# Fitting a minibinder to fruit fly PLK4

How do you grip a surface where greasy side chains sit right beside charged ones? That is the problem posed by this site on the Drosophila kinase PLK4, where strands, loops and helices meet. Covering nonpolar surface can help, but burying a polar group without a partner has a cost.

The target sequence: GPMGQNIPIKRINVPEIGIATELSHGVVQVQFYDGSVVSVIPSMQGGGITYTQPNGTSTHFGKGDDLPFPVRDRVGQIPNIQLKLKTAPLLGS

The starting binder, 93 residues long: DESSMSLKDFFEFVVEIYRWEANSTNASEEDRSEFERIVEKYRGFIPELTGDGEVLEFDDLSPEEQEEFEEGFENFVKEMDELLKEAEEAEQQ

Predicted complex (target, then binder):
Amino acid sequence: GPMGQNIPIKRINVPEIGIATELSHGVVQVQFYDGSVVSVIPSMQGGGITYTQPNGTSTHFGKGDDLPFPVRDRVGQIPNIQLKLKTAPLLGS
Amino acid sequence: DESSMSLKDFFEFVVEIYRWEANSTNASEEDRSEFERIVEKYRGFIPELTGDGEVLEFDDLSPEEQEEFEEGFENFVKEMDELLKEAEEAEQQ
């Protein structure tokens, strides 16, 4: 329902890349070593990609937007990370 | 329990990420056609429902089925990564 929180349900360390977290409802968030963060949001949650620079500045990219190179490079890592998250155990119990 | 997406929704989410990647490159018409061919090839192998008609999630699979899904998905990712790498290299020429 409308009370759905986005809480971490899985988290993995991805060598050479950073920390990947899967939130409830399917949002995937990757914090890269340089401090930047990419969030990929499934269509059921509104869709899109949010890029947060190390200084905290966020930009949202919607369907059909071109991804500038720094964002595109990071997004290209995410499919492999999503597979790793799929097989990771749930946090807590 | 709001642990994860169905296998079909997971596959389609990854496809959307790759579509953002492809749209952000200057991919040829041949590359775009190959993209869609790969998507349709792997969509046909994604199981959707349990024997009871419930939506299938990764944890619903037997260990053997999980291995088969992981291998198939790794092959899907490999084919897509190779396609997009070739498209990016052609763009730089």

Every structure and outcome here is a computer's prediction rather than a laboratory measurement. Each candidate modifies the baseline, the best design so far. Replacements are always in the binder, and the partners they touch belong to the target.

## 1. I17L and W20P

In the binder's first helix, Ile17 rests against the target's Val40 and Pro79. Trp20 covers Gly48, Ile49, Gly62, Lys63 and Leu67, hydrogen bonding to the Gly62 backbone. My read on the pair: a large loss in predicted affinity. No reliable binding pose emerges. Proline may disrupt the helix, though the two effects can't be separated.

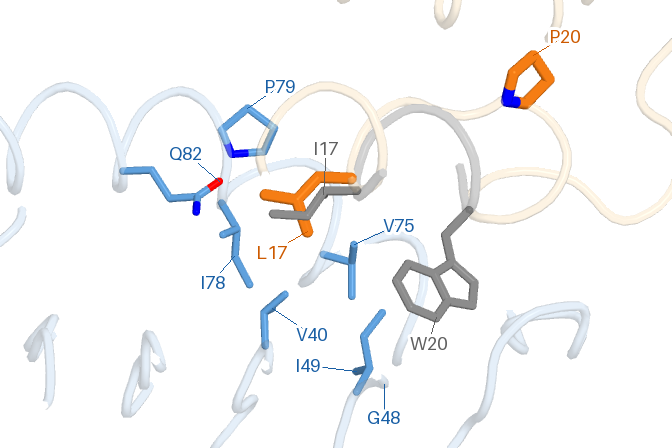
W20P and I17L overlaid on the earlier pose near Val40, Ile49 and Pro79, with old side chains gray, new ones orange and target residues blue. These views use one predicted model apiece and draw its polar contacts as dashes; the text goes by what most predictions agree on, which may be fewer bonds.

## 2. F13W and W20R

Phe13, also in the first helix, contacts Val40, Ile41, Pro42 and Gln82, and changes here along with Trp20. For binding, this pair is predicted to be strongly detrimental. The binder again has no convincing placement. Added bulk at 13 or charge at 20 could be responsible.

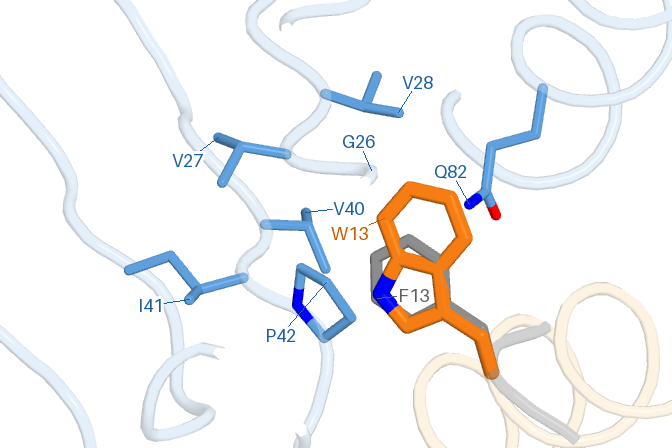
F13W overlaid on the earlier pose beside Val40, Ile41 and Pro42.

## 3. F13W

Now Phe13 alone changes, on its patch around Val40 and Pro42. F13W is expected to disfavor complex formation, and heavily. The pose remains uncertain even with Trp20 intact, suggesting that tryptophan's double ring is too large here.

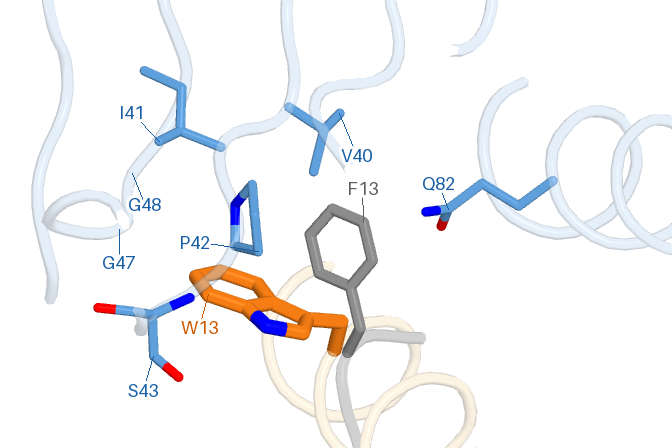
F13W near Val40, Pro42 and Gln82.

## 4. E2D and F73V

Glu2, in the binder's opening loop, hydrogen bonds to His25, while Phe73 in the third helix leans on Leu83. Relative to the baseline, this candidate is predicted to bind worse. Asp2 has no lasting contact, though Val73 still reaches Leu83. Both side chains shrink, so lost reach at either could explain it.

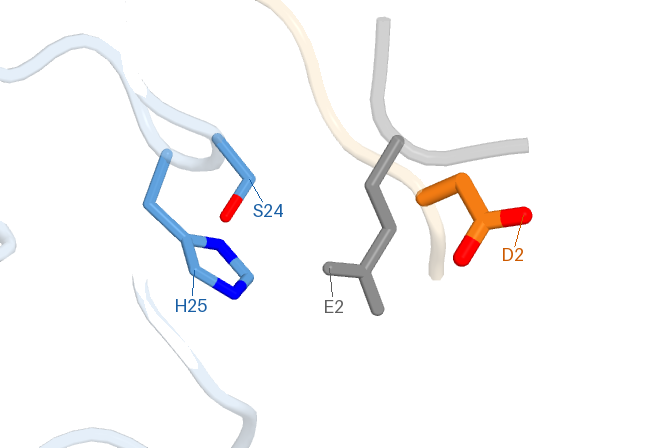
E2D beside the target's Ser24 and His25.

## 5. F13P and F58E

Phe13 sits over Val40 and Pro42, and the binder's loop residue Phe58 lies against Lys86 and Thr87. After these replacements, the binder is expected to hold on far more loosely. Glu58 forms a salt bridge with Lys86, but Pro13 only grazes Val40. Lost packing and a strained helix may outweigh the new charge pair.

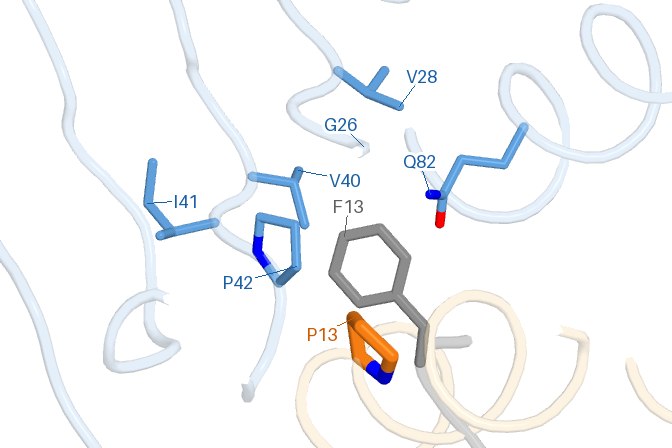
F13P near Val40, Ile41 and Pro42.

## 6. E21L

Glu21, in the first helix, touches Arg72, Val75 and Gly76 and hydrogen bonds to the Gly76 backbone. My read on E21L: a gain in predicted affinity. Leucine keeps those neighbors without the hydrogen bond, and the binder's Glu16 picks up one to Ser43. Despite the nearby arginine, this patch seems to prefer a hydrocarbon to a partly buried acid. E21L joins the baseline.

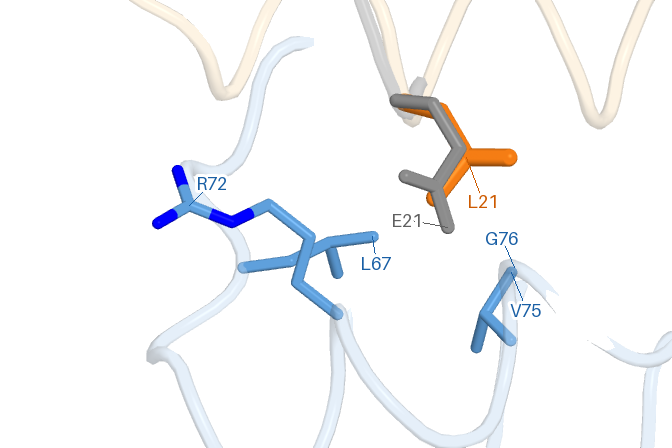
E21L against Arg72, Val75 and Gly76.

## 7. I17K and S24N

Ile17 touches Val40 and Pro79. At the end of the same helix, Ser24 makes hydrogen bonds with Leu67 and Arg72. For binding, the pair is modelled as strongly detrimental. Asn24 adds a bond to the Asp65 backbone, while Lys17 loses Pro79. A charge on that nonpolar patch may be costly, but neither replacement is isolated.

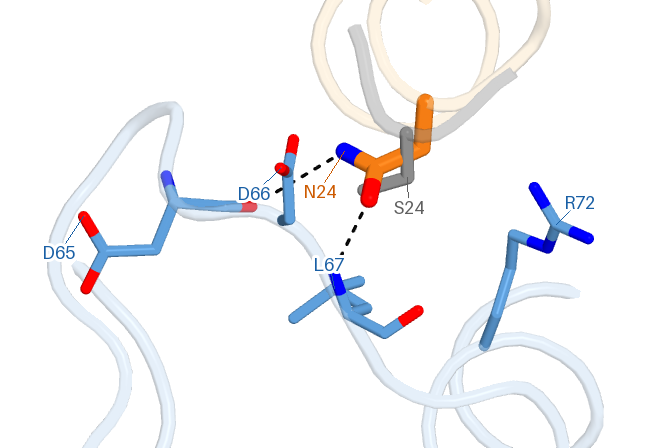
S24N near Asp65, Asp66, Leu67 and Arg72.

## 8. F13E and I17K

Phe13 and Ile17 together cover Val40, Ile41, Pro42 and Pro79. Replacing both is predicted to leave complex formation unaffected. Glu13 hydrogen bonds to Ser43, and Lys17 barely brushes the target. Spaced a helical turn apart, the opposite charges might stabilize each other and offset lost packing. Either way, Lys17 isn't always costly. A tie leaves the baseline unchanged.

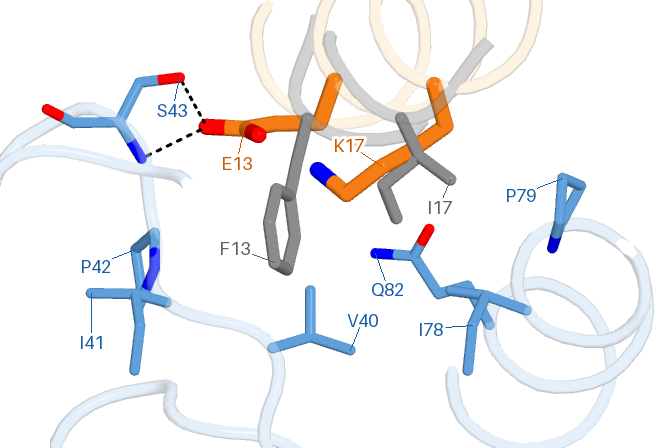
F13E and I17K near Val40, Ser43 and Pro79.

## 9. W20D and V77F

Trp20 spans the patch from Ile49 to Leu67, while Val77 in the third helix just skims Pro79 and Asn80. Relative to the baseline, this candidate is expected to bind about the same. Asp20 retains only Ile49, but Phe77 settles onto Pro79, Asn80 and Leu83. A gain at one position may cancel a loss at the other.

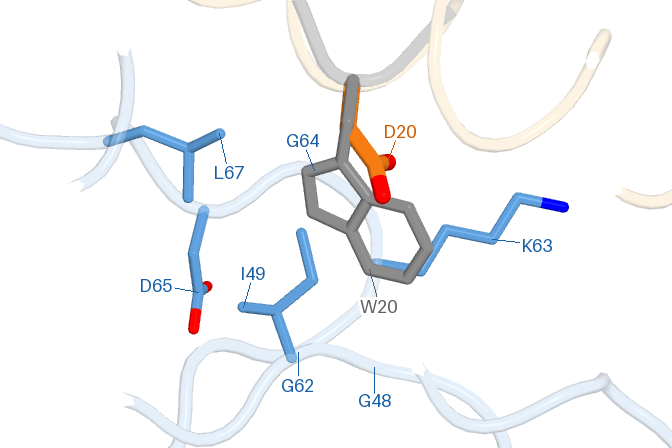
W20D near Ile49, Gly62 and Leu67.

## 10. F10H

Phe10, early in the first helix, packs against Gln82 and Lys86. After F10H, the binder is predicted to hold on about as tightly. Histidine keeps both partners and hydrogen bonds to the Gln82 backbone. Either flat ring appears to suit these long polar side chains.

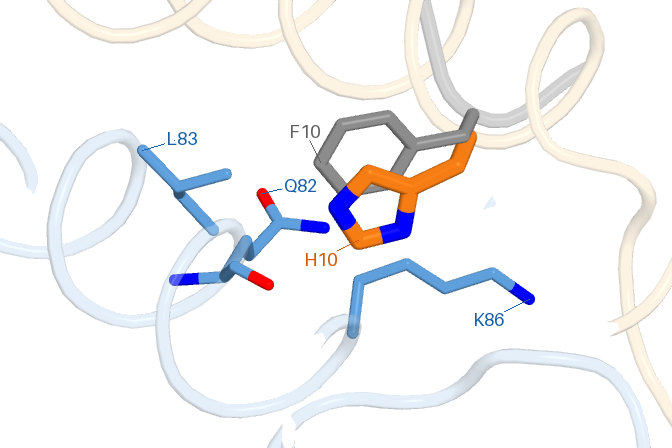
F10H beside Gln82, Leu83 and Lys86.

## 11. E16L and F58I

Glu16, in the first helix, hydrogen bonds to Ser43, and Phe58 covers Lys86 and Thr87. My read on this pair: a loss in computed affinity. Leu16 and Ile58 barely reach Ser43 and Lys86, respectively. The missing hydrogen bond, the missing ring or both may matter.

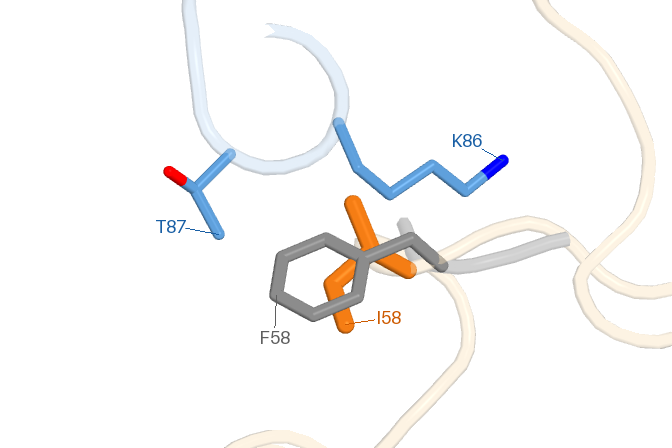
F58I near Lys86 and Thr87.

## 12. I17M

This time Ile17, between Val40 and Pro79, changes alone. For binding, I17M is predicted to be detrimental. Methionine keeps both contacts and adds Ile78 and Gln82, so contacts alone don't explain the drop. Perhaps its flexible chain fits less snugly than compact isoleucine.

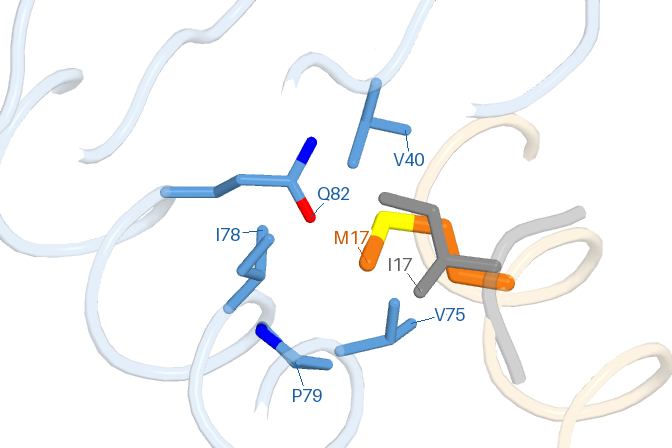
I17M among Val40, Ile78, Pro79 and Gln82.

## 13. I17Y

The same isoleucine over Val40 and Pro79 becomes aromatic. I17Y is expected to disfavor complex formation by a wide margin. Tyrosine reaches Ile49, Val75 and Ile78 and hydrogen bonds to the Gly48 backbone, but loses Pro79. The binder's Phe13 also leaves Ile41 and Pro42, suggesting that the big ring displaces its neighbors.

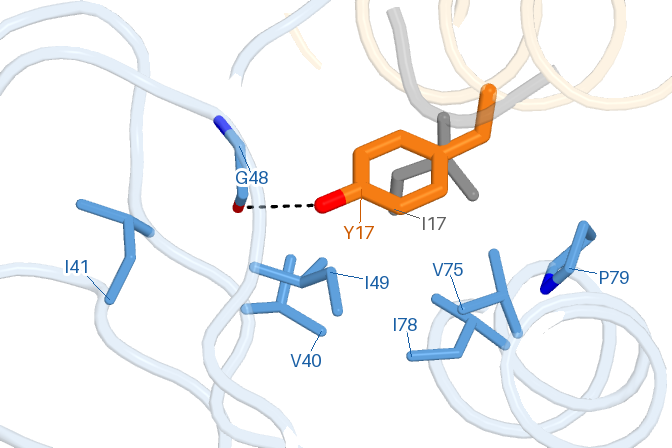
I17Y near Val40, Gly48, Ile49 and Val75.

## 14. S24K

The binder's Ser24 bonds to the Leu67 backbone and, through its own backbone, to Arg72. Relative to the baseline, S24K is predicted to bind about the same. Lysine lies against Asp66 instead, and the backbone of the binder's Leu21 now bonds to Arg72. It looks like an even trade.

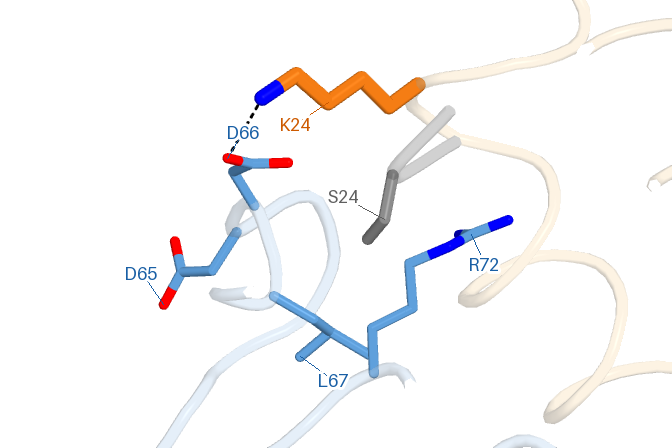
S24K near Asp66, Leu67 and Arg72.

## 15. W20M and L21F

Trp20 covers Gly48, Ile49, Gly62, Lys63 and Leu67, while Leu21 touches Arg72, Val75 and Gly76. After both replacements, the binder is expected to hold on more tightly. Met20 gives up Lys63 and the Gly62 hydrogen bond but reaches Phe61, and Phe21 keeps leucine's partners. The binder's Ile17 also gains Ile78, and its Thr25 gains Arg72. A pliable chain beside a broad ring may seat the helix better, though the credit can't be divided. Both replacements join the baseline.

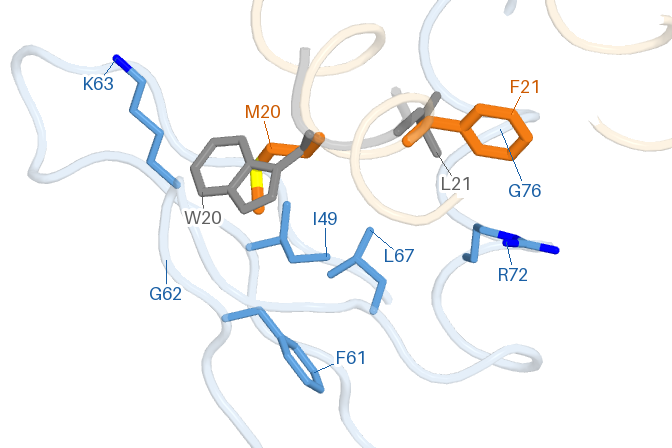
W20M and L21F near Ile49, Phe61, Leu67 and Arg72.

## 16. N23L

Asn23, late in the first helix, only grazes Lys63. My read on N23L: a loss in predicted affinity. Leucine finds no steady partner, and the binder loses its Thr25 contact with Arg72 and its Asp81 hydrogen bond to Asn80. A subtle shift in pose could be the cause.

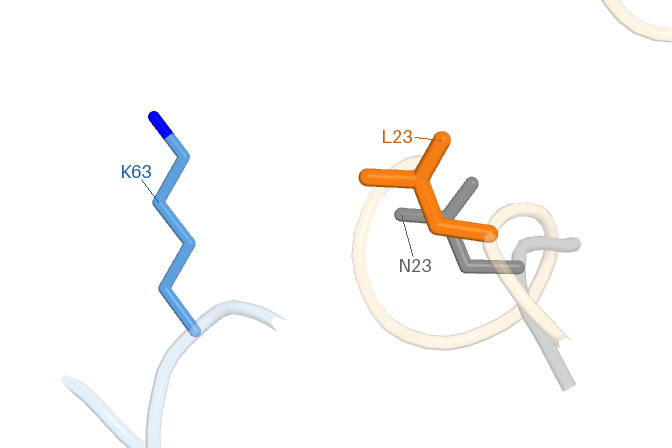
N23L near Lys63.

## 17. M5P and M20Y

Met5, in the opening loop, brushes Gly26 and Pro42, while Met20 nestles among Ile49, Phe61 and Leu67. For binding, this pair is computed to be detrimental. Pro5 makes no lasting contact. Tyr20 hydrogen bonds to the Gly48 backbone but loses Phe61 and Leu67. That may be a poor exchange, although the proline could also contribute.

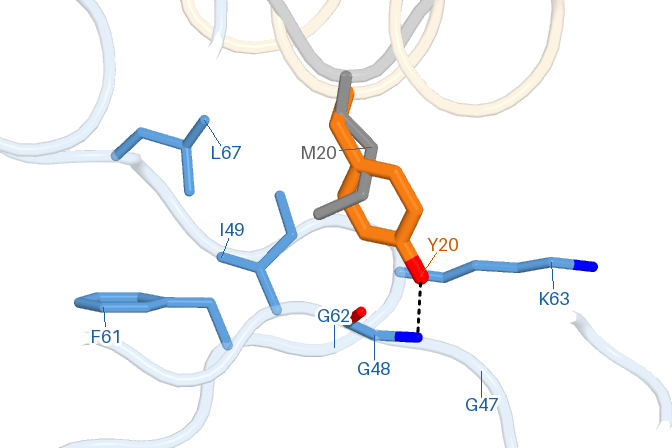
M20Y near Gly48, Ile49, Phe61 and Leu67.

## 18. V39T and E74Q

The binder's Val39, in its second helix, has no steady target contact, and Glu74 in the third touches Leu83. These replacements are expected to leave complex formation unaffected. Thr39 stays clear of the target and Gln74 only skims Leu83, suggesting that neither position bears much load.

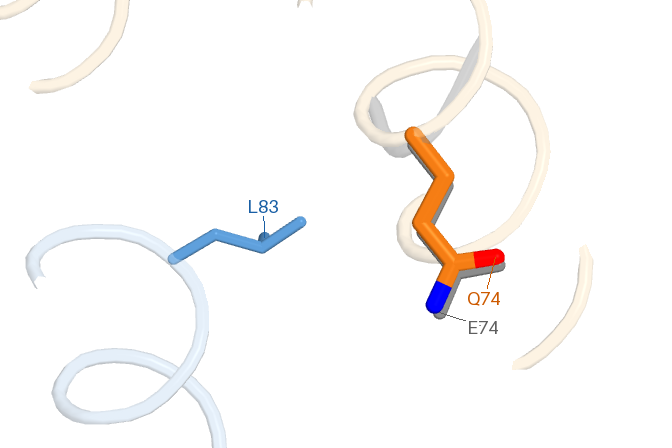
E74Q beside Leu83.

## 19. S3L

Ser3, in the opening loop, has no consistent partner. Relative to the baseline, S3L is predicted to bind about the same. Leucine reaches the target's Ile9, but a contact from a presumably mobile tail may be worth little. The baseline stands.

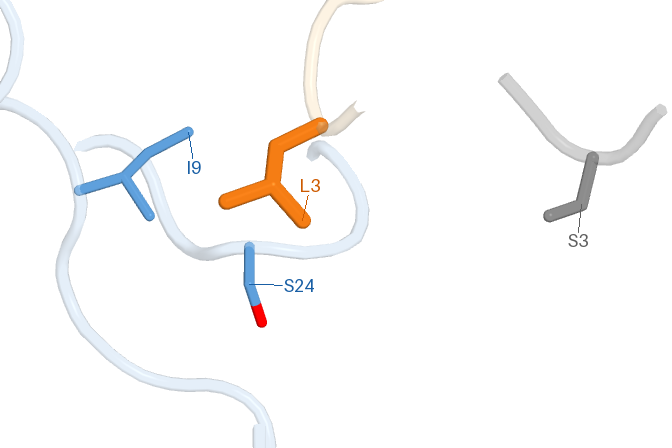
S3L near the target's Ile9 and Ser24, with the old binder overlaid on the new pose.

## What this target wants

The best design is candidate 15, which differs from the start by W20M and E21F, the latter by way of leucine. It is predicted to bind far better than the start, with a confidently modelled interface.

Its sequence: DESSMSLKDFFEFVVEIYRMFANSTNASEEDRSEFERIVEKYRGFIPELTGDGEVLEFDDLSPEEQEEFEEGFENFVKEMDELLKEAEEAEQQ

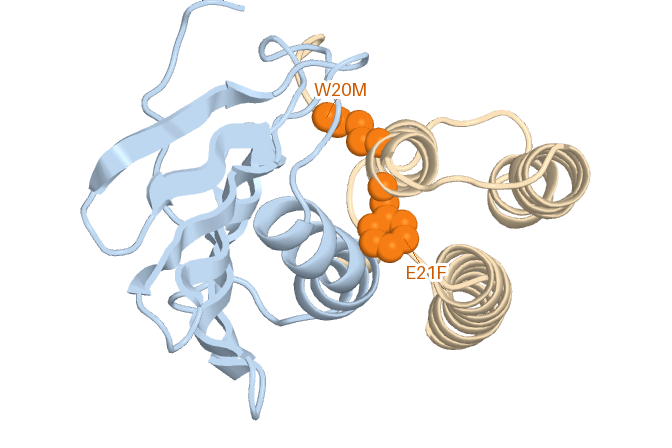
The final complex, with the target pale blue, the binder pale orange and side chains changed from the start as orange spheres.

The predictions favor a mostly nonpolar face on the binder's first helix. Position 10 takes phenylalanine or histidine against the target's Gln82 and Lys86. Phe13 and Ile17 suit the region around Val40, although a glutamate and lysine pair ties with them. Position 21 favors a hydrophobic side chain over Arg72, Val75 and Gly76, best as phenylalanine alongside Met20, which fills the space by Ile49, Phe61 and Leu67.

The binder's Phe58 and Phe73 provide support at the target's Lys86, Thr87 and Leu83, though neither is tested alone. Its Asp81 and Glu91 add polar links to the target's Asn80 and Arg72.

The predictions argue against tryptophan at 13, methionine or tyrosine at 17, leucine at 23 and, less directly, proline in the first helix. Extra contacts and hydrogen bonds don't reliably improve predicted binding here, and how well a side chain fits appears to matter more.